# Reading a nanobody interface, mutant by mutant

An aspartate sits on a strand of a bacterial nucleotidyltransferase domain-containing protein, in a site that combines acidic side chains with a hydrophobic stretch of helix. That protein is our target, and the binder is a 125-residue nanobody.

Target sequence: MTPQTAIDTAVSQVVASSHPSRIIMFGSRAQGTETADSDLDILVIERHISSKVKEMVRLRQAVGNIGMAVDIMVASEKEVEEWGSLPGTALYWAIREGKVLYEAPH

Starting nanobody: EVQLVESGGGLVEAGGSLRLSCVASGLTSALKRMAWFRQVPGQEREFVSHINLGSGSTYYADSVKGRFTISRDNAKNAMYLQMNELKPDDTAVYYCAAGVAPRRTVDEARYYYFWGQGTQVTVSS

Nothing here is measured in a lab: every structure and every effect on binding is computed. Numbering runs sequentially along each chain, without an antibody scheme.

The aspartate is target D71, and the nanobody approaches it with its CDR1 and CDR3 loops. A script picks the mutations, and each mutant is compared with the parent, the best design so far.

## 1. R103→T and Y111→N

Problem: In the binder's CDR3, R103 forms salt bridges with target D39, D41 and D71, while Y111 rests against target F26 and D41. Is predicted binding diminished by R103→T with Y111→N?

Solution: Yes, greatly diminished. No reliable bound arrangement emerges. Losing a positive charge among the aspartates is a plausible cause, though neither mutation is isolated.

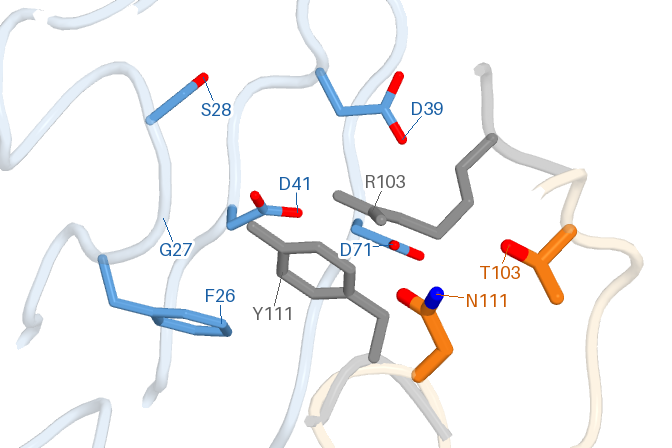
R103→T and Y111→N, with old side chains in gray, new ones in orange, and target residues, including F26, D39, D41 and D71, in blue. The close-ups each come from a single predicted structure, whose polar contacts are dashed; the text goes by what most predictions agree on, which may be fewer bonds.

## 2. F114→H

Problem: Binder F114, in CDR3, lies against the target's helical V53 and M56. Is F114→H predicted to be beneficial, detrimental or neutral?

Solution: Strongly detrimental. The nanobody's placement becomes uncertain, probably because histidine is too polar for this greasy patch.

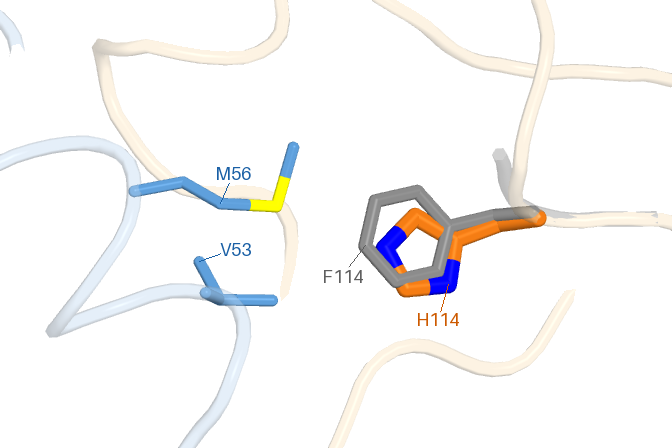
F114→H, overlaid on the parent's pose, beside target V53 and M56.

## 3. Y113→R and F114→Y

Problem: Binder Y113 hydrogen-bonds to target D71 and also contacts M56, M73 and A90, while its neighbor F114 covers target V53 and M56. Is the Y113→R, F114→Y mutant predicted to bind more tightly than the parent?

Solution: No, far less tightly. No convincing complex forms. Both mutations add polarity near hydrophobic surface, so either could be responsible.

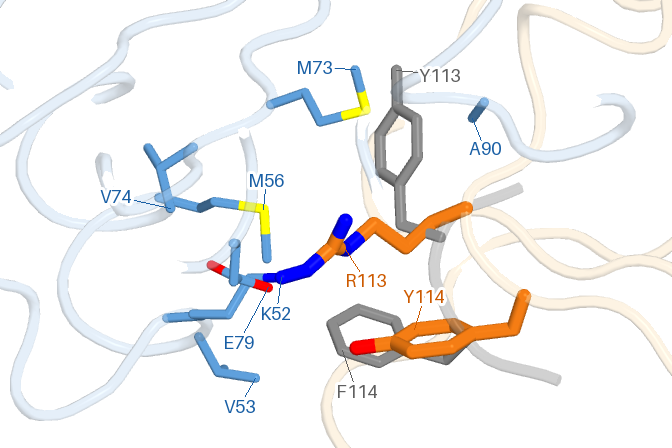
Y113→R and F114→Y near target V53, M56, M73 and A90.

## 4. A30→V

Problem: Binder A30, in CDR1, only grazes target V53 and V57. Will the target be bound less tightly after A30→V?

Solution: Yes, less tightly, by prediction. Valine makes fuller contact with V53 and V57, but binder Y113 loses its packing against target A90. The added bulk may nudge the nanobody out of position.

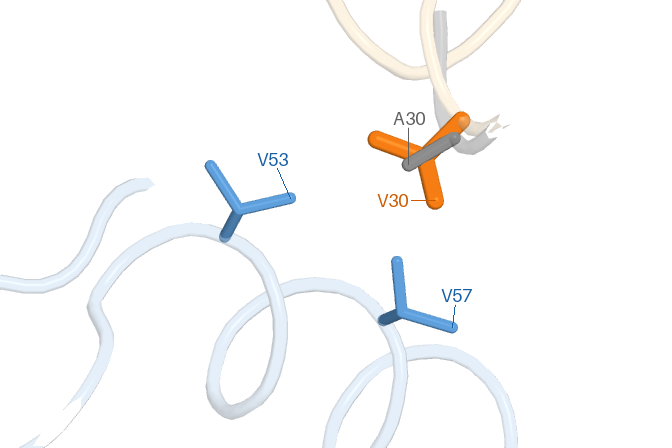
A30→V beside target V53 and V57.

## 5. T105→S and Y111→L

Problem: In CDR3, T105 makes a backbone hydrogen bond to target D39, and Y111 contacts target F26 and D41. How does T105→S with Y111→L alter the interaction?

Solution: The predicted interaction is essentially unaltered. Serine keeps the backbone bond, while leucine merely brushes target D71. Binder R103 gains packing against D71, and Y113 loses it against target M56. The ring at 111 appears dispensable, but the parent stays.

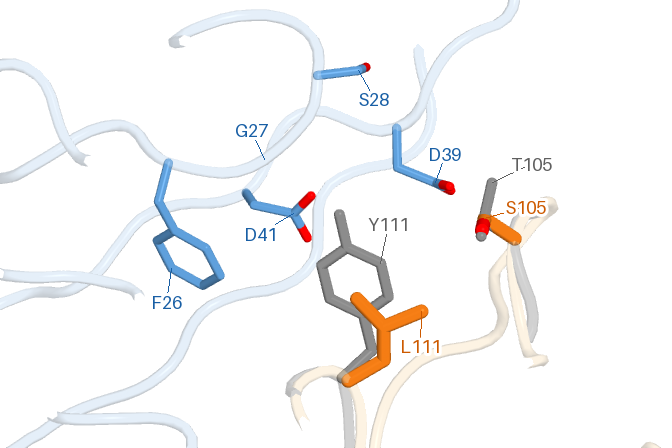
T105→S and Y111→L near target F26, D39 and D41.

## 6. T105→K

Problem: Binder T105 meets the target's loop residue D39 through a backbone hydrogen bond. Is predicted binding diminished in the T105→K mutant?

Solution: No, it is about the same. The bond persists, and binder R103 again settles against target D71. A backbone contact asks little of the side chain, which may explain why serine and lysine are both tolerated.

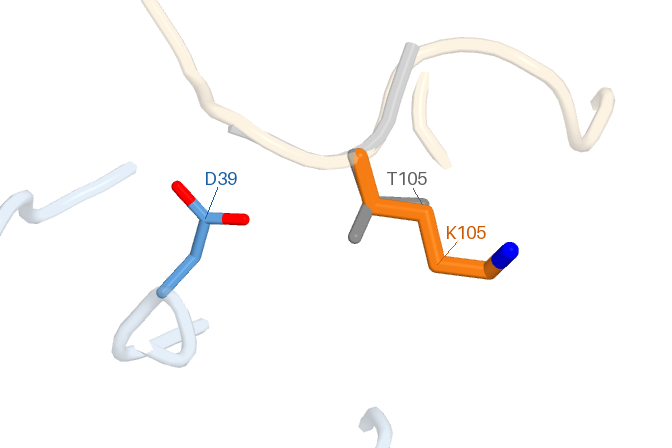
T105→K beside target D39.

## 7. R110→T and Y113→D

Problem: In CDR3, R110 touches target A90 and pairs with E97, while Y113 contacts target M56, D71, M73 and A90. Which label fits R110→T with Y113→D: beneficial, detrimental or neutral?

Solution: Detrimental, by a wide predicted margin. The complex is no longer well defined. Removing a positive charge and adding a negative one near D71 probably suits this acidic site poorly.

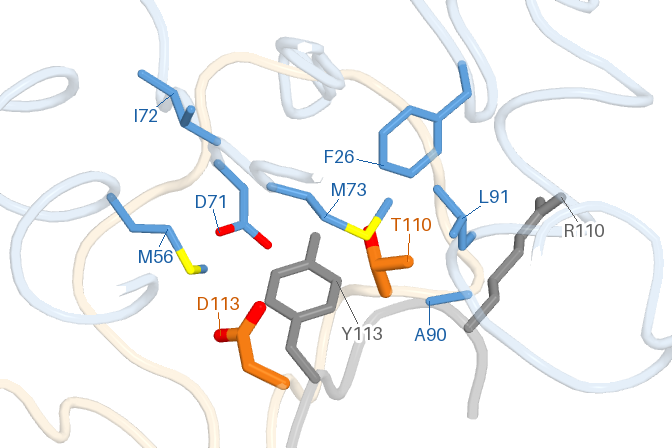
R110→T and Y113→D, overlaid on the parent's pose, near target M56, D71, M73 and A90.

## 8. R103→F and Y113→W

Problem: Binder R103 pairs with the target's aspartate cluster, and binder Y113 hydrogen-bonds to D71 within it. Does R103→F with Y113→W give tighter modelled binding than the parent?

Solution: No, much weaker. The nanobody finds no dependable position. Phenylalanine cannot form salt bridges and tryptophan may crowd its neighbors, but their effects cannot be separated.

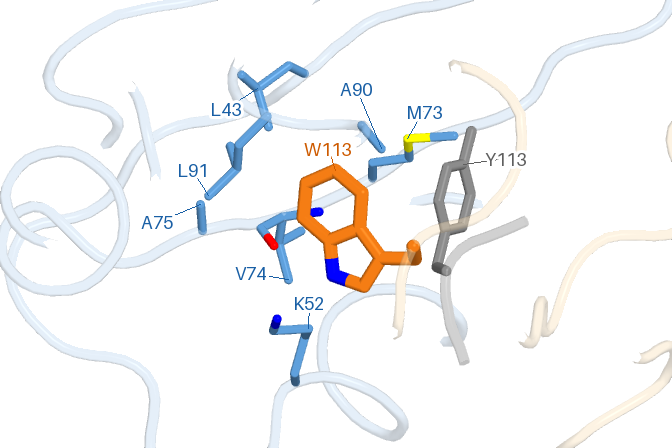
Y113→W near target L43, M73, A90 and L91.

## 9. R103→K

Problem: Binder R103 bridges target D39, D41 and D71. Will the target be bound less tightly after R103→K, which keeps the charge?

Solution: Yes, far less tightly, the prediction says. Even lysine leaves the binding mode unresolved, so charge alone seems insufficient. Arginine's broad, flat guanidinium group can donate hydrogen bonds in several directions, probably spanning carboxylates that lysine's compact tip cannot.

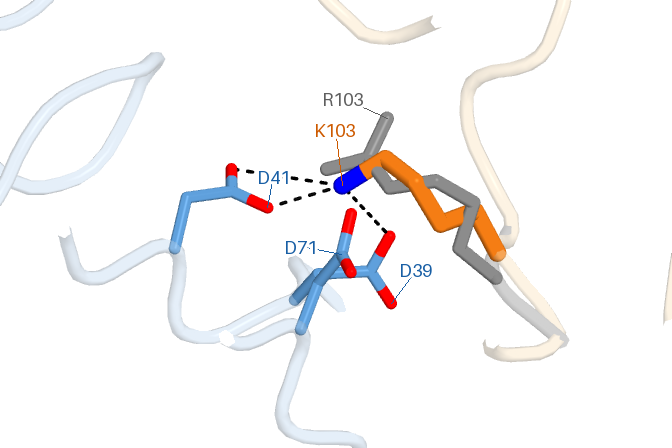
R103→K with target D39, D41 and D71.

## 10. R110→G and Y112→R

Problem: Binder R110 contacts target A90 and E97, while nearby Y112 in CDR3 has no consistent partner. How does R110→G with Y112→R alter the interaction?

Solution: The computed interaction is sharply diminished, with no trustworthy structure to inspect. Glycine may loosen the loop, or Y112 may support its shape; the contacts do not settle the matter.

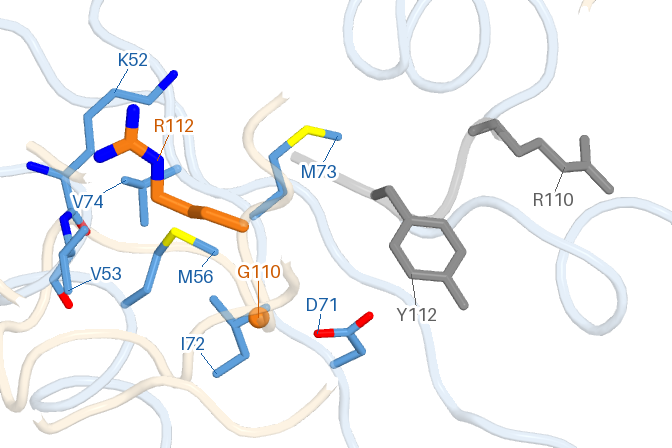
R110→G and Y112→R, overlaid on the parent's pose, near target V53, M56, D71 and M73.

## 11. L27→D and Y113→Q

Problem: L27 in CDR1 leans on target V53 and K54, and binder Y113 contacts target M56, D71, M73 and A90. Is predicted binding diminished by L27→D with Y113→Q?

Solution: No, it is roughly undiminished. The new aspartate keeps V53 contact and hydrogen-bonds to target S51, while glutamine retains only M56. The new bond may offset the losses, and tyrosine at 113 is apparently not indispensable. The starting design remains the parent.

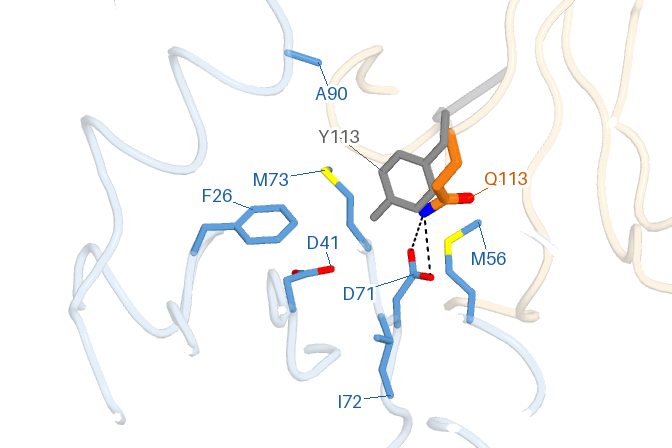
Y113→Q near target M56, D71, M73 and A90.

## 12. A101→S and Y111→L

Problem: In CDR3, A101 skims target V70 and D71, and Y111 sits against target F26 and D41. Is A101→S with Y111→L beneficial, detrimental or neutral?

Solution: Beneficial in the prediction, and both mutations enter the new parent. Serine packs against D71, as binder R103 now does, while leucine hardly reaches it. Y111→L also appears in neutral mutant 5, which hints that serine's closer fit matters, though A101→S is not tested alone. The extra R103 packing occurs in neutral mutants too, so it is unlikely to explain the gain.

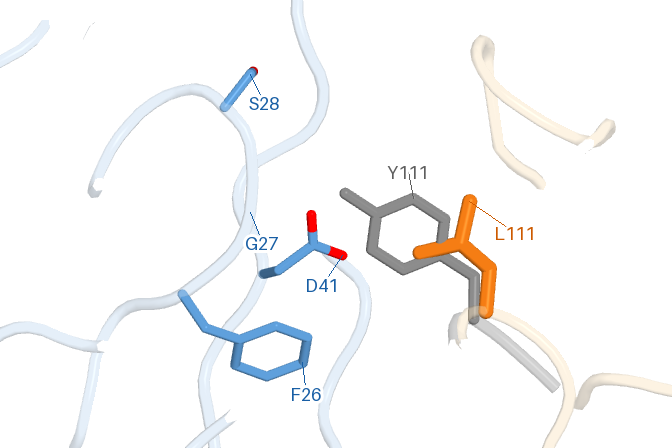
Y111→L near target F26, G27, S28 and D41.

## 13. R33→Y

Problem: From CDR1, binder R33 forms a salt bridge with target D71. Is the R33→Y mutant expected to bind more tightly than the new parent?

Solution: No, far less tightly. Its position on the target becomes doubtful, which could reflect either the lost charge or the bulky ring.

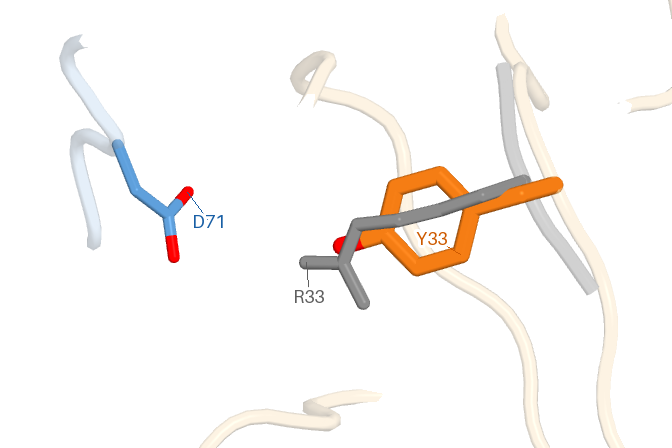
R33→Y beside target D71.

## 14. R33→G

Problem: R33→G removes the binder side chain that pairs with target D71 altogether. Will the target be bound less tightly?

Solution: Yes, predicted binding is much weaker, again without a clear complex. Since tiny and large replacements both fare badly, the missing salt bridge is the likeliest shared cause.

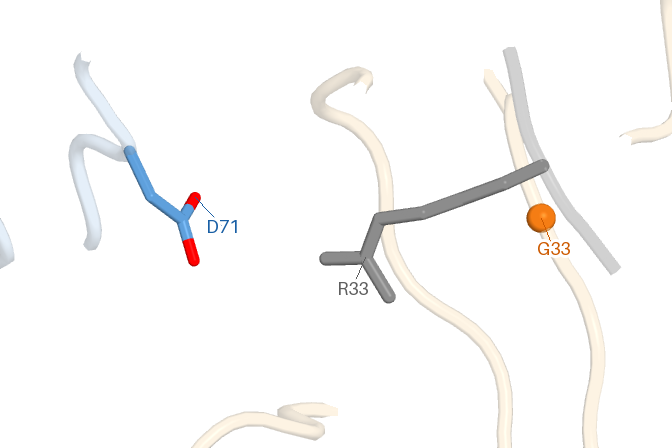
R33→G beside target D71.

## 15. F114→M

Problem: In the current parent, binder F114 rests on target V53. How does F114→M alter the interaction?

Solution: The predicted interaction is enhanced, and M114 joins S101 and L111 in the parent. Methionine makes only glancing contact with V53, so the contacts do not explain the gain. Set beside histidine's result, it suggests that a nonpolar side chain matters more here than a ring.

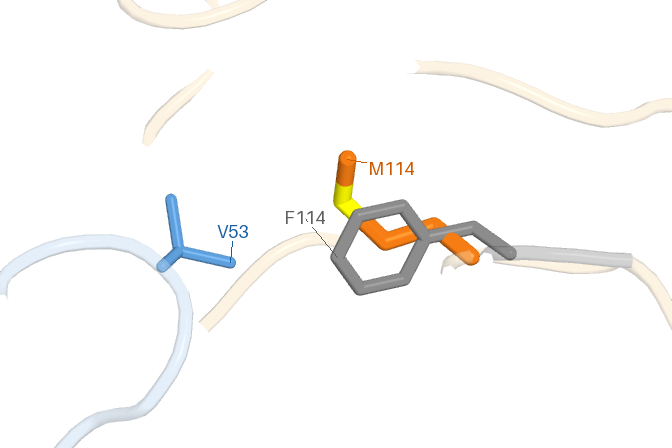
F114→M beside target V53.

## 16. R33→L and R103→Y

Problem: Binder R33 and R103 converge on target D71, with R103 also reaching D39 and D41. Is modelled binding diminished by R33→L with R103→Y?

Solution: Yes, severely. No credible bound structure remains, presumably because neither replacement can answer the aspartates' negative charge.

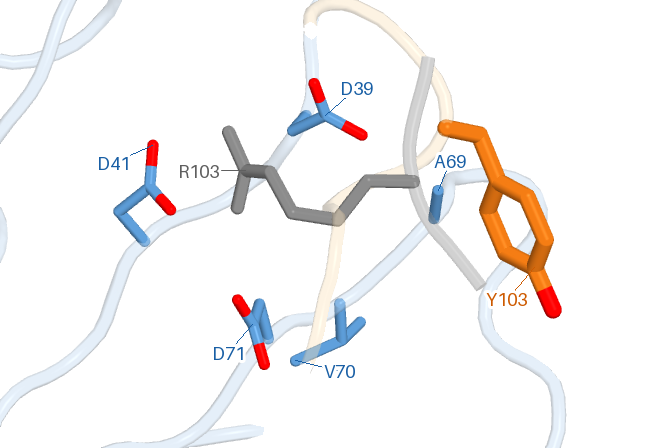
R103→Y, overlaid on the parent's pose, near target D39, D41 and D71.

## 17. V100→T and S101→P

Problem: In CDR3, V100 touches target M56 and S101 touches target D71. Which label suits V100→T with S101→P: beneficial, detrimental or neutral?

Solution: Heavily detrimental, as computed. The nanobody cannot be placed reliably. Threonine brings a hydroxyl to a hydrophobic contact and proline restricts the backbone, so either might unsettle the loop leading to binder R103.

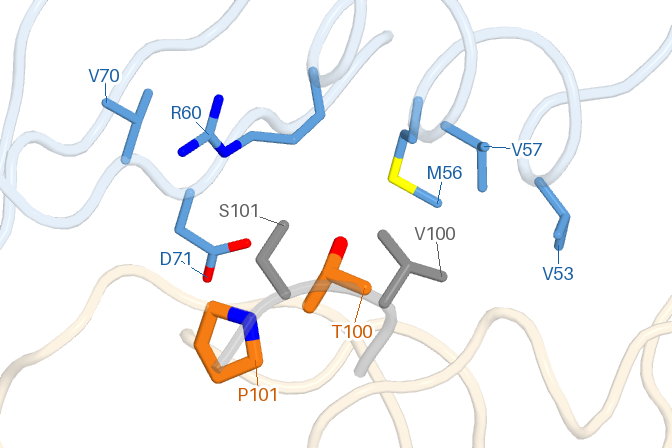
V100→T and S101→P, overlaid on the parent's pose, near target M56, V70 and D71.

## 18. R104→L and Y113→F

Problem: Binder R104 forms a salt bridge with target D37 and a backbone hydrogen bond to D39. Binder Y113 hydrogen-bonds to target D71 and lies against M73 and A90. Does R104→L with Y113→F bind more tightly than the parent?

Solution: No, it is predicted to bind less tightly. Leucine keeps the backbone bond and D37 packing but loses the salt bridge. Phenylalanine contacts target M73, A90 and L91 but gives up D71. Either lost polar contact could account for the decline.

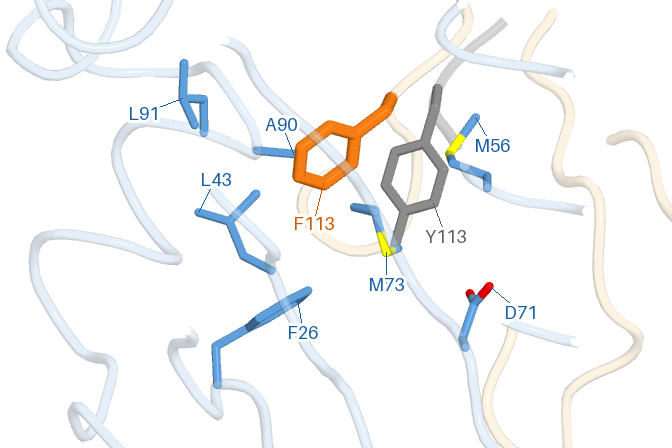
Y113→F near target D71, M73, A90 and L91.

## 19. L27→I and R103→Y

Problem: Binder L27 contacts target V53 and K54, and binder R103 engages target D39, D41 and D71. Will the target be bound less tightly after L27→I with R103→Y?

Solution: Yes, far less tightly in the prediction, which offers no firm placement. The lost arginine is the likelier cause, given the other mutants at 103, though isoleucine may contribute.

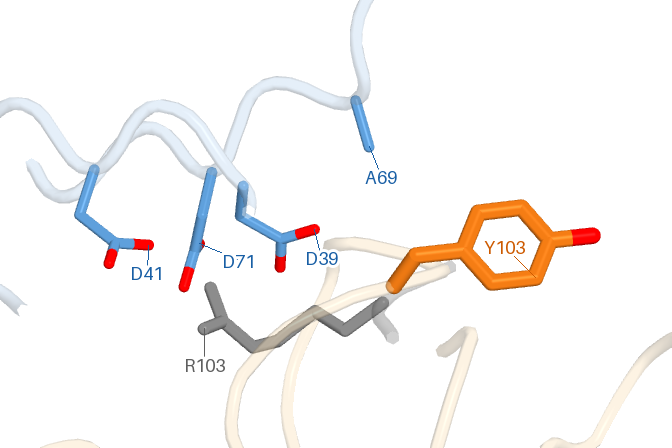
R103→Y near target D39, D41, A69 and D71.

## What this target wants

The best design is mutant 15, carrying A101→S, Y111→L and F114→M. Its predicted binding is far better than the starting design's, with moderate confidence in the modelled interface.

Final nanobody: EVQLVESGGGLVEAGGSLRLSCVASGLTSALKRMAWFRQVPGQEREFVSHINLGSGSTYYADSVKGRFTISRDNAKNAMYLQMNELKPDDTAVYYCAAGVSPRRTVDEARLYYMWGQGTQVTVSS

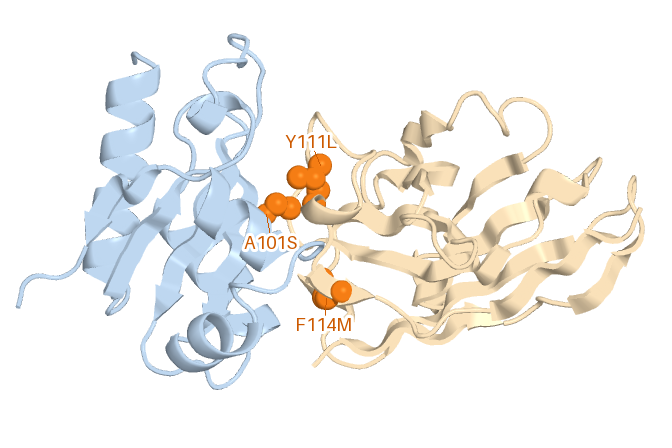
The final complex, with the target in pale blue, the binder in pale orange and the side chains changed from the start as orange spheres.

Above all, the predictions favor arginines facing the target's aspartates: binder R103 across D39, D41 and D71, and binder R33 on D71. Binder S101 and Y113 also meet D71, while R104 pairs with target D37. Position 105 holds target D39 through a backbone bond and tolerates different side chains.

Along the target helix bearing V53 and M56, the favored design places nonpolar L27, V100 and M114, although aspartate at 27 is tolerated alongside glutamine at 113. Leucine suffices at binder position 111, and R110 ends up against target W93.

The predictions argue against replacing binder R33 or R103, even with lysine at 103, and against valine at 30 or histidine at 114. Paired mutations also counsel caution about a charge at 113, proline at 101, and removing R104 or R110.